# An antibody Fv against a GFA family protein from Pseudomonadaceae

The site on this GFA family protein poses a problem of mixed chemistry. Its strands display several arginines, a loop offers cysteine, glycine and leucine, and acidic residues lie among and around them. A binder has to accommodate both signs of charge while also covering nonpolar surface. All structures and binding outcomes described here are computed predictions, and none comes from an assay.

Target sequence: MAESYRGACHCGLVRFEVSCMPTEVLRCHCAYCRRKGVLWHAITEAQLCIRSGKEHLREYRFGTLKARHYFCQGCGVSTFSRPAVLPESWVVNLMCVDDLQLQRIENTNSTVLH

Starting Fv: VH: EVQLQQSGPELVQPGASVKISCKTSGYTKNVYFIHWVKQSHGKSLEWIGGINRIIGLISYKQSFKDKATLTVDKSSSTAYMELNSLTSEDSAVYYCATDDLQYWGQGTLVTVSA VL: DILLTQSPAILSVSPGERVSFSCRASQSSDTFVHWFQQRINGSPRLLIEYNDELASGIPSRFSGSGSGTDFTLTINSVESEDIADYYCQQEYRLRLTFGSGTKLEIK

The two are predicted to dock like this:
């Protein structure tokens, strides 16, 4: 019923689905996120399904330790994170999501995350 | 769509080795693992192992660790399984499949004659 | 490793009947169960993925349910082409496990 989009890290150890059409890009300018070059999209807890490889995710925290950043231990690619301001939600790295027209989405709607 | 084409049937002597191929074609950018599955006549499906096409990581069922060797040749998009020291217990149909198990090869019959 | 126990080994039903296939995992995990159909002389065919998601091209009379350790595949109204073996499958820590299978027979 709901539209879903598959995503993965580079090596495919972490594979997931997002059950919504991304309509907005969130850019975070913190020192960590700018070095990653990630385009975020916020989703609810229920909209992320980790299909495989949860045990290959590693967590990184810094500063206030509220944001929880996950990346694949096999290839280092950032997948999704728990934002500090909404710890019950996800931000997904849209660069990992298959078959998105990211430039069109970013041109239409882009929001700075603080 | 993904297609998996396996090599043809094998009739082999006890103690010999056999190498089965599985060629992947079609839309393969999201195919991360090739899995191998054994099915003896009239028996259930038994997972042998899987190989990651991106980083070369291999996972085996413990009972097949010393029996099977999985490899990939990226230039030909072909995965291989070699079975060594064949006995009559190895007579079976062997399948390859994609990581989501959505696409399966046609099966390769291996018969070990006395 | 997680063991998948399917019961019963054989189900014998009449056309049009509702039938359910049981799969029990030896321990709970945060992973999903998938269901496969295999007709005689055919390769396995994916029916249900992630406990309850109908695979592409699969008739709506098939459904899946369950969580934790108890999982069920249901055919709402059995048709003659549903004669096959049915397997549950789970991935845990890069290892795949299939259940022992349940054979569906039509009276």
């Amino acid at each position: 019923m709901a539209e879903s989009y598959r995503g993965a890290c580079h090596c495919g150890l972490v594979r997931f689905e997002v059950s919504c059409m991304p309509t907005e890009v969130l850019r975070c300018h913190c020192a960590y996120c700018r070095r990653k070059g990630v385009l975020w999209h916020a989703i609810t807890e229920a909209q992320l399904c980790i299909r495989s490889g949860k045990e290959h995710l590693r967590e990184y925290r810094f500063g206030t330790l509220k944001a929880r950043h996950y990346f694949c231990q096999g290839c280092g690619v950032s997948t999704f994170s728990r934002p500090a301001v909404l710890p019950e939600s996800w931000v997904v790295n849209l660069m990992c999501v298959d078959d998105l027209q990211l430039q069109r989405i970013e041109n239409t709607n882009s929001t700075v995350l603080h | 769509e993904v297609q998996l084409q396996q090599s043809g049937p094998e009739l082999v002597q006890p103690g010999a080795s056999v190498k089965i191929s599985c060629k992947t074609s079609g839309y393969t950018k999201n195919v991360y693992f090739i899995h191998w599955v054994k099915q003896s006549h009239g028996k259930s499906l038994e997972w042998i192992g899987g190989i990651n096409r991106i980083i070369g990581l291999i996972s085996y069922k413990q009972s097949f660790k010393d029996k099977a060797t999985l490899t990939v040749d990226k230039s030909s998009s072909t995965a291989y399984m070699e079975l060594n020291s064949l006995t009559s217990e190895d007579s079976a149909v062997y399948y390859c499949a994609t990581d989501d198990l959505q696409y399966w090869g046609q099966g390769t019959l291996v018969t070990v004659s006395a | 490793d997680i063991l998948l126990t399917q019961s019963p080994a054989i189900l014998s039903v009449s056309p049009g009947e509702r039938v359910s296939f049981s799969c029990r995992a030896s321990q709970s995990s945060d992973t999903f169960v998938h269901w496969f159909q295999q007709r005689i002389n055919g390769s396995p065919r994916l029916l249900i993925e992630y406990n309850d998601e109908l695979a592409s091209g699969i008739p709506s009379r098939f459904s899946g349910s369950g969580s934790g350790t108890d999982f069920t595949l249901t055919i709402n109204s059995v048709e003659s082409e549903d004669i096959a073996d049915y397997y549950c499958q789970q991935e845990y820590r890069l290892r795949l496990t299939f259940g022992s299978g349940t054979k569906l027979e039509i009276k």

Binder residues carry the prefix H: for the heavy chain or L: for the light chain, and unprefixed residues belong to the target. Numbering runs sequentially along each chain and follows no antibody scheme.

In the starting model, the heavy chain covers the loop around C11 and L13 and reaches D98 and D99, while the light chain faces R6, R51 and K54. Both chains contribute an acid to R15. At each step, a script makes substitutions in the reference, meaning the best design so far, and the variant is compared with it.

## The arginine-rich face and CDR-L3

Step 1 substitutes D to E at position H:99 in CDR-H3, where the aspartate forms a salt bridge with target R15. Predicted binding drops sharply, and the reference is unchanged. The model finds no dependable placement for the variant. Since the charge is conserved, the extra methylene probably puts the carboxylate in an unsuitable spot in this version of the loop.

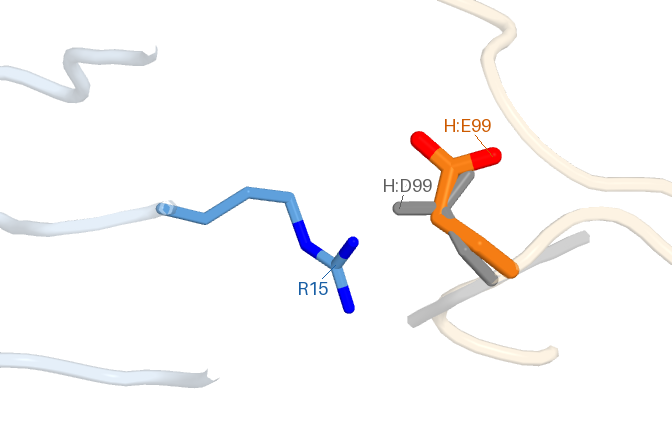
D to E at H:99 beside target R15, with the old side chain gray, the new one orange and target residues blue, as in all close-ups. In every panel, a dashed line is a polar contact in that particular model; some don't hold up in repeat predictions, and the text doesn't count them.

Step 2 substitutes Y to P at position L:50 in CDR-L2. The tyrosine lies against target R51 and hydrogen-bonds to it. The model expects binding to hold, and the tyrosine is retained. Proline still rests on R51 without the hydrogen bond. Elsewhere, H:D100 gains salt bridges to R15 and R51, while L:E49 comes close to the like-charged E17, so gains and losses may cancel.

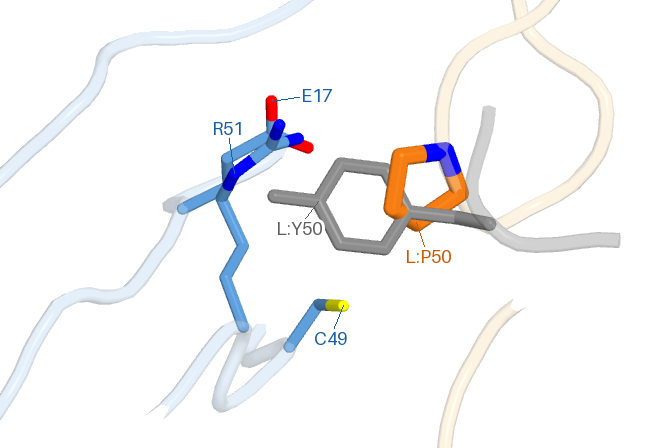
Y to P at L:50, with target E17, C49 and R51.

Step 3 substitutes D to W at position H:100, a CDR-H3 residue that only grazes target R6. If tested, the variant is predicted to come out behind the reference, and it is set aside. Its binding geometry is unresolved. A plausible reading is that a bulky, neutral indole suits this arginine-lined spot less well than a carboxylate.

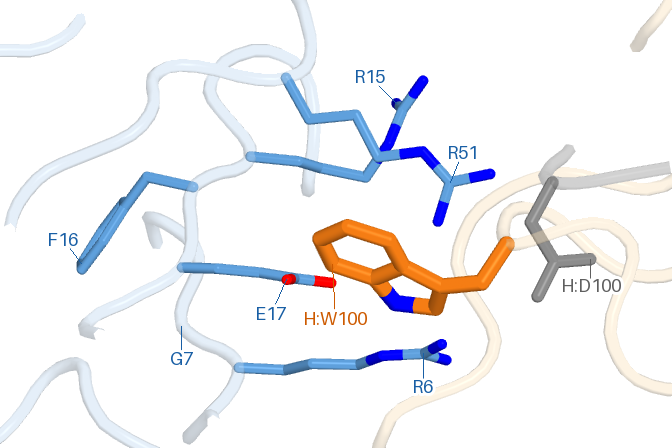
D to W at H:100, with target residues including R6, R15, E17 and R51.

Step 4 substitutes R to V at position L:93 in CDR-L3, where the arginine makes marginal contact with target E55. Computed binding falls steeply, so the arginine stays. No reliable complex emerges, and the slight original contact does not explain so large an effect.

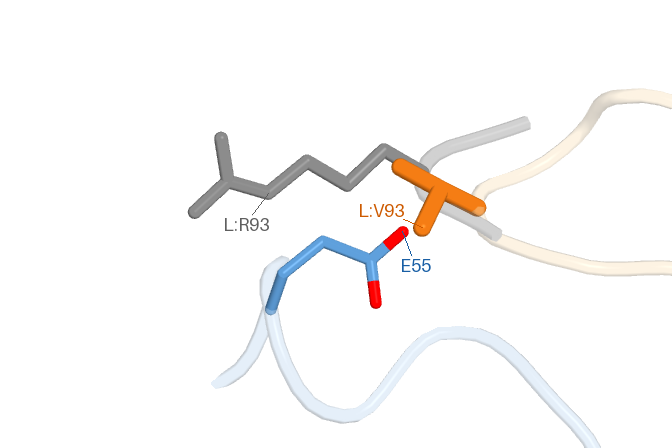
R to V at L:93, with target E55.

Step 5 substitutes Y to R at position L:50, replacing the ring and hydroxyl that engage target R51. The model expects binding to fall, and the substitution is discarded. The variant has no well-defined pose. Because neutral proline is tolerated here, repulsion between the new arginine and R51 is a likelier cause than loss of the ring.

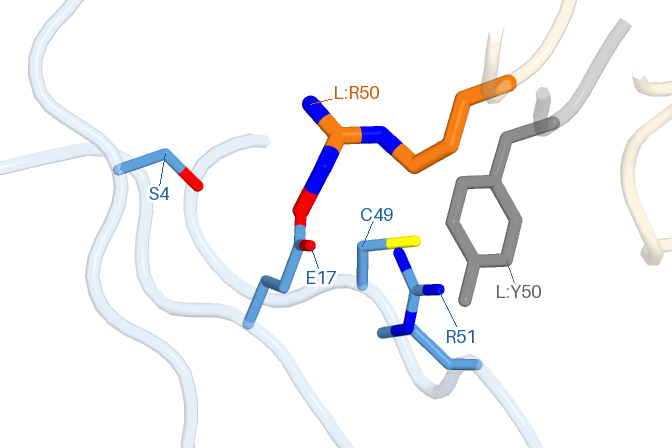
Y to R at L:50, with target S4, E17, C49 and R51.

Step 6 substitutes D to E at both H:99 and H:100. The first aspartate is salt-bridged to target R15, and the second brushes R6. In a test, the pair is expected to finish ahead of the reference, and this variant becomes the new reference. H:E100 now supplies the salt bridge to R15, while H:E99 lies along that arginine's side chain.

The same H:99 substitution is strongly unfavorable alone in step 1, so its effect appears to depend on its neighbor. The longer side chain at H:100 may let the loop pair with R15 in a different way. H:E100 is not examined alone, however, and the gain can be assigned only to the pair.

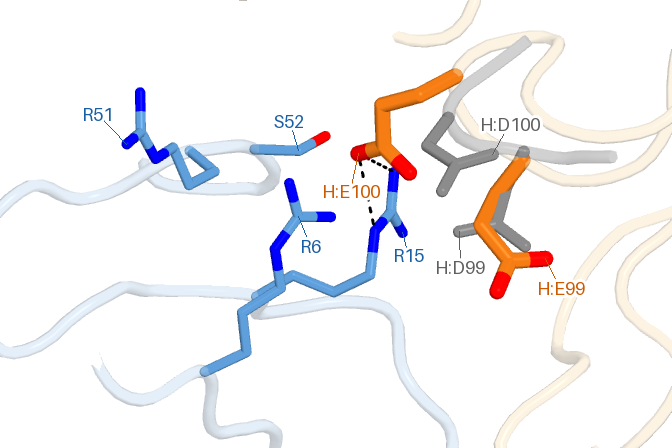
D to E at H:99 and H:100, with target R6, R15, R51 and S52.

## CDR-H1, CDR-H3 and CDR-L1

Step 7 substitutes Y to M at position H:32 in CDR-H1. The tyrosine sits against target A8, C11, G12 and R15. Modelled binding drops heavily, and the tyrosine is kept. The model cannot settle on a docked arrangement. A flat, rigid ring can cover small residues and exposed backbone, which a narrow, flexible methionine probably cannot do as well.

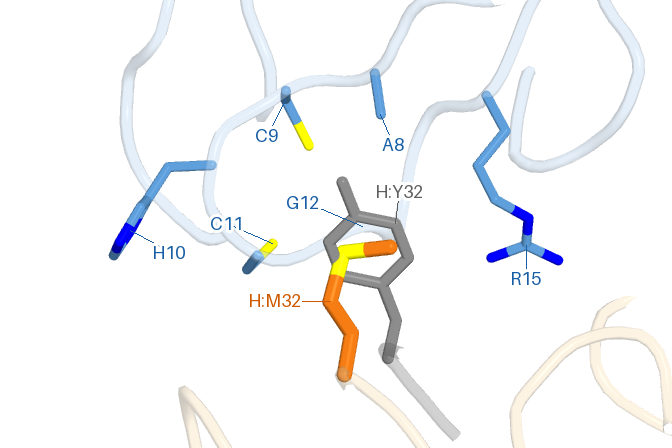
Y to M at H:32, with target residues including A8, C11, G12 and R15.

Step 8 substitutes Y to E at position H:27, also in CDR-H1, where the tyrosine hydrogen-bonds to target D99. The model expects binding to stay about the same, and the reference stands. The glutamate makes no persistent contact with the target. The hydrogen bond therefore seems to contribute little, perhaps because water can readily replace it.

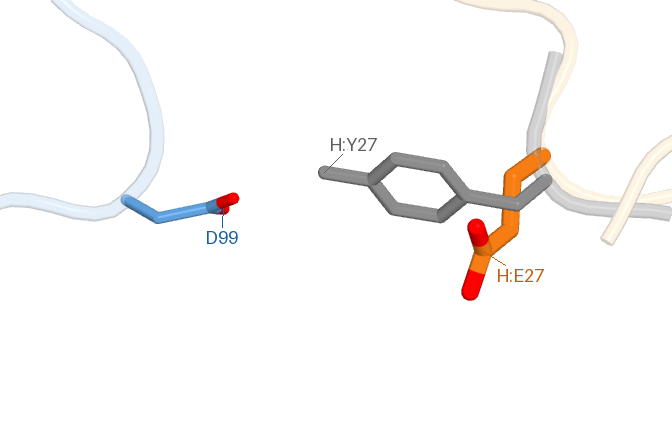
Y to E at H:27, with target D99.

Step 9 combines E to D at position H:100 with T to S at position L:31 in CDR-L1. The glutamate holds the salt bridge to target R15, whereas the threonine has no stable target contact. If tested, this variant is predicted to trail the reference by a wide margin, and neither substitution is kept.

No trustworthy pose is obtained. The variant recreates the H:E99 and H:D100 combination of step 1, which suggests that the shorter acid cannot take over the pairing with R15. A contribution from L:S31 cannot be excluded.

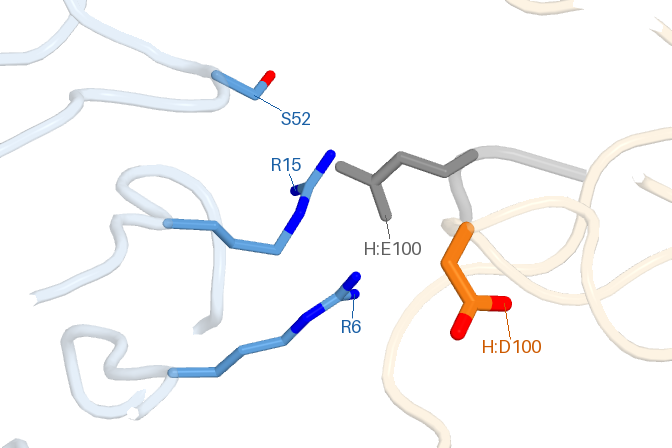
E to D at H:100, with the variant laid onto the earlier design's pose beside target R6, R15 and S52.

## CDR-L3 and the loop around target C11

Step 10 substitutes R to W at position L:93, again replacing the arginine that skims target E55. Predicted binding declines sharply, and the reference is unchanged. The complex is left undetermined. With both a small and a large hydrophobic residue disfavored, the arginine may matter through its charge or by shaping CDR-L3, although the contacts establish neither role.

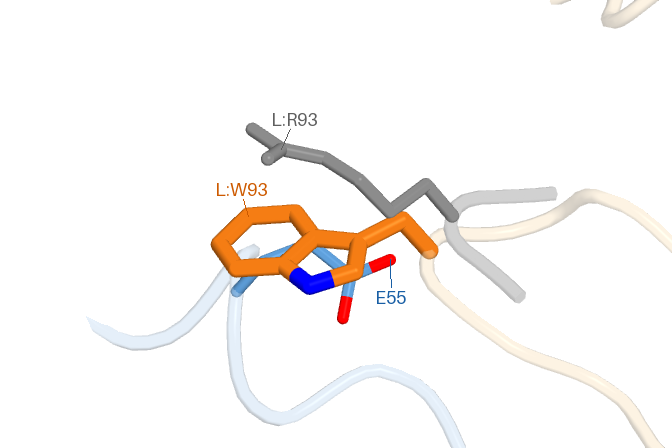
R to W at L:93, with target E55.

Step 11 substitutes N to S at position H:52 in CDR-H2. The asparagine hydrogen-bonds to the backbone of target C11. The model expects a large fall in binding, so the asparagine remains. The variant takes up no consistent position on the target. Serine can also form hydrogen bonds, but it is shorter and may not reach a backbone partner that has little freedom to move.

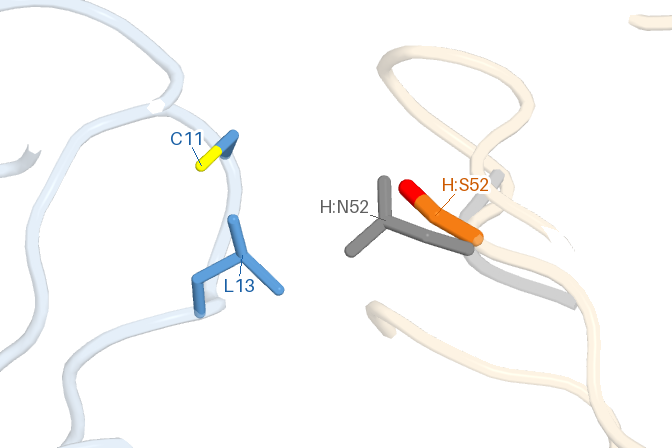
N to S at H:52, with target C11 and L13.

Step 12 substitutes L to F at position L:94 in CDR-L3. This leucine contacts target L13 in the starting model, but in the current reference it only lightly meets E55 and H56. A test is expected to put the variant level with the reference, and the leucine is retained. Phenylalanine merely grazes E55, so its extra bulk apparently finds no useful surface.

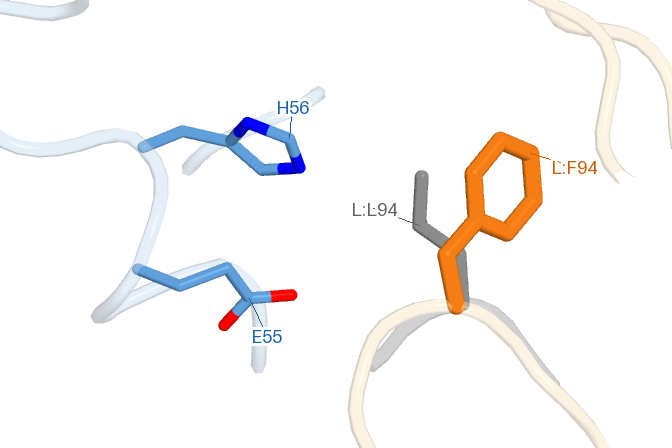
L to F at L:94, with target E55 and H56.

Step 13 combines Y to M at position H:32 with Y to P at position L:50. The heavy-chain tyrosine covers target A8, C11, G12 and R15, and the light-chain tyrosine rests on R51. Computed binding drops steeply, and the pair is rejected. The model gives no credible arrangement for the complex. H:M32 alone causes a large loss in step 7 and is probably sufficient to explain this one, with proline providing no rescue.

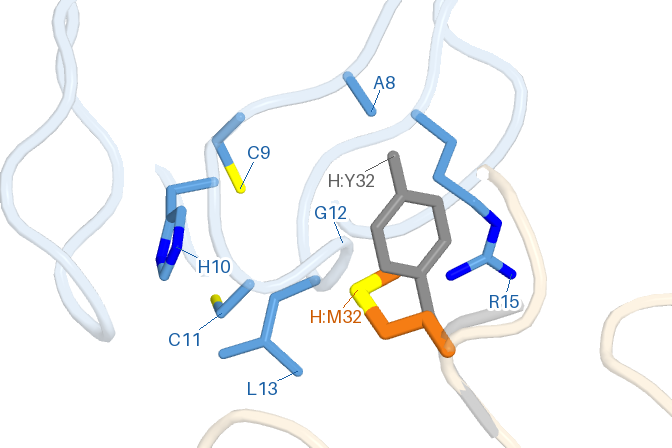
Y to M at H:32, with the variant laid onto the earlier design's pose beside target residues including A8, C11, G12 and R15.

Step 14 substitutes L to M at position L:94, where the leucine is in glancing contact with target E55 and H56. The model expects binding to rise, and the variant becomes the reference. Methionine settles against H56. Its unbranched, flexible chain may fit the imidazole in a way that branched leucine and rigid phenylalanine do not.

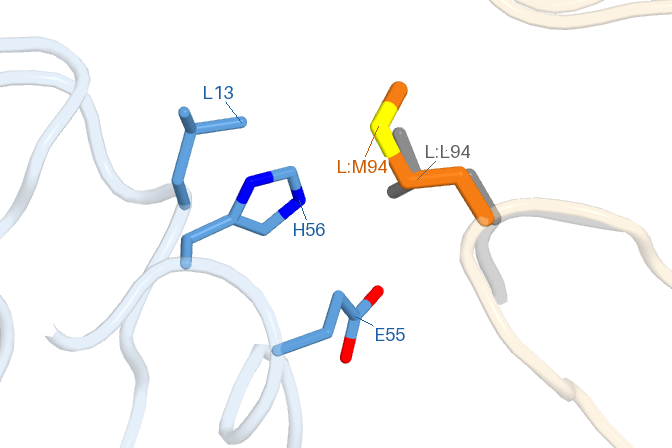
L to M at L:94, with target L13, E55 and H56.

## The light-chain framework and CDR-L1

Step 15 substitutes E to W at position L:49, a framework residue next to CDR-L2 that forms a salt bridge with target R6. If tested, the variant is predicted to come out ahead of the reference, and it is carried forward. Tryptophan now lies against R6. An indole can offer an arginine broad contact and a cation–π interaction, which may outweigh a salt bridge that competes with water. Removing an acid from the vicinity of target E17 could also help.

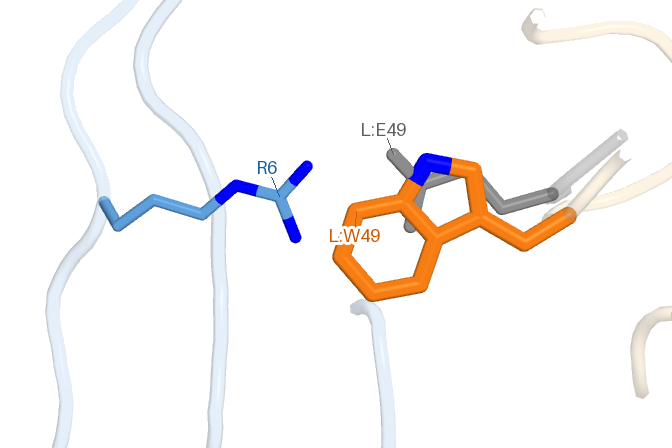
E to W at L:49, with target R6.

Step 16 substitutes D to L at position L:30 in CDR-L1, where the aspartate is salt-bridged to target K54. Modelled binding drops, and the aspartate stays. Leucine finds no lasting contact, and L:F32 also loses its packing against R51. The salt bridge may thus help to position the whole loop.

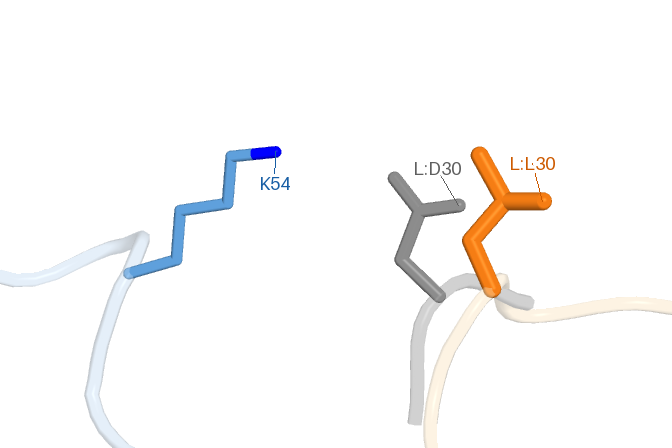
D to L at L:30, with target K54.

## The resulting interface

The best design is the step 15 variant, which carries D to E at H:99 and H:100, L to M at L:94, and E to W at L:49. It is predicted to bind far better than the starting Fv, although its modelled interface is only moderately certain.

Final Fv: VH: EVQLQQSGPELVQPGASVKISCKTSGYTKNVYFIHWVKQSHGKSLEWIGGINRIIGLISYKQSFKDKATLTVDKSSSTAYMELNSLTSEDSAVYYCATEELQYWGQGTLVTVSA VL: DILLTQSPAILSVSPGERVSFSCRASQSSDTFVHWFQQRINGSPRLLIWYNDELASGIPSRFSGSGSGTDFTLTINSVESEDIADYYCQQEYRMRLTFGSGTKLEIK

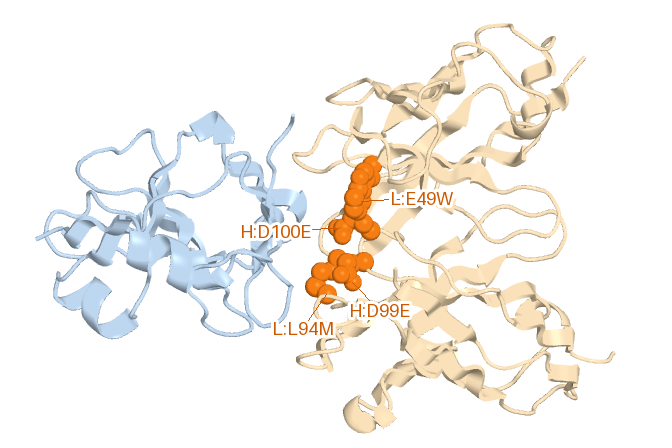
The whole final complex, with the target pale blue, the binder pale orange and side chains that differ from the start as orange spheres.

At the target loop around C11, the predictions favor tyrosine at H:32 and asparagine at H:52, which bonds to the backbone. Untested hydrophobic contacts from H:F33, H:I54, H:I55 and H:L57 cover C11 and L13. At R15, they favor glutamates at H:99 and H:100 together, one for packing and one for the salt bridge.

On the light chain, the predictions favor tryptophan at L:49 against R6, aspartate at L:30 opposite K54, and flexible methionine at L:94 against H56. Arginine is preferred at L:93, for reasons that remain unclear. L:50 accepts tyrosine or, in the starting background, proline against R51, and H:27 tolerates losing its hydrogen bond. Two unfavorable charge pairs remain unexplored, L:E91 near E55 and L:E53 near E17, though L:E53 also forms a salt bridge with R51.

The predictions argue against methionine at H:32, serine at H:52, tryptophan at H:100, and glutamate at H:99 beside aspartate at H:100. They also disfavor a positive charge at L:50 facing R51, and hydrophobic replacements at L:30 or L:93.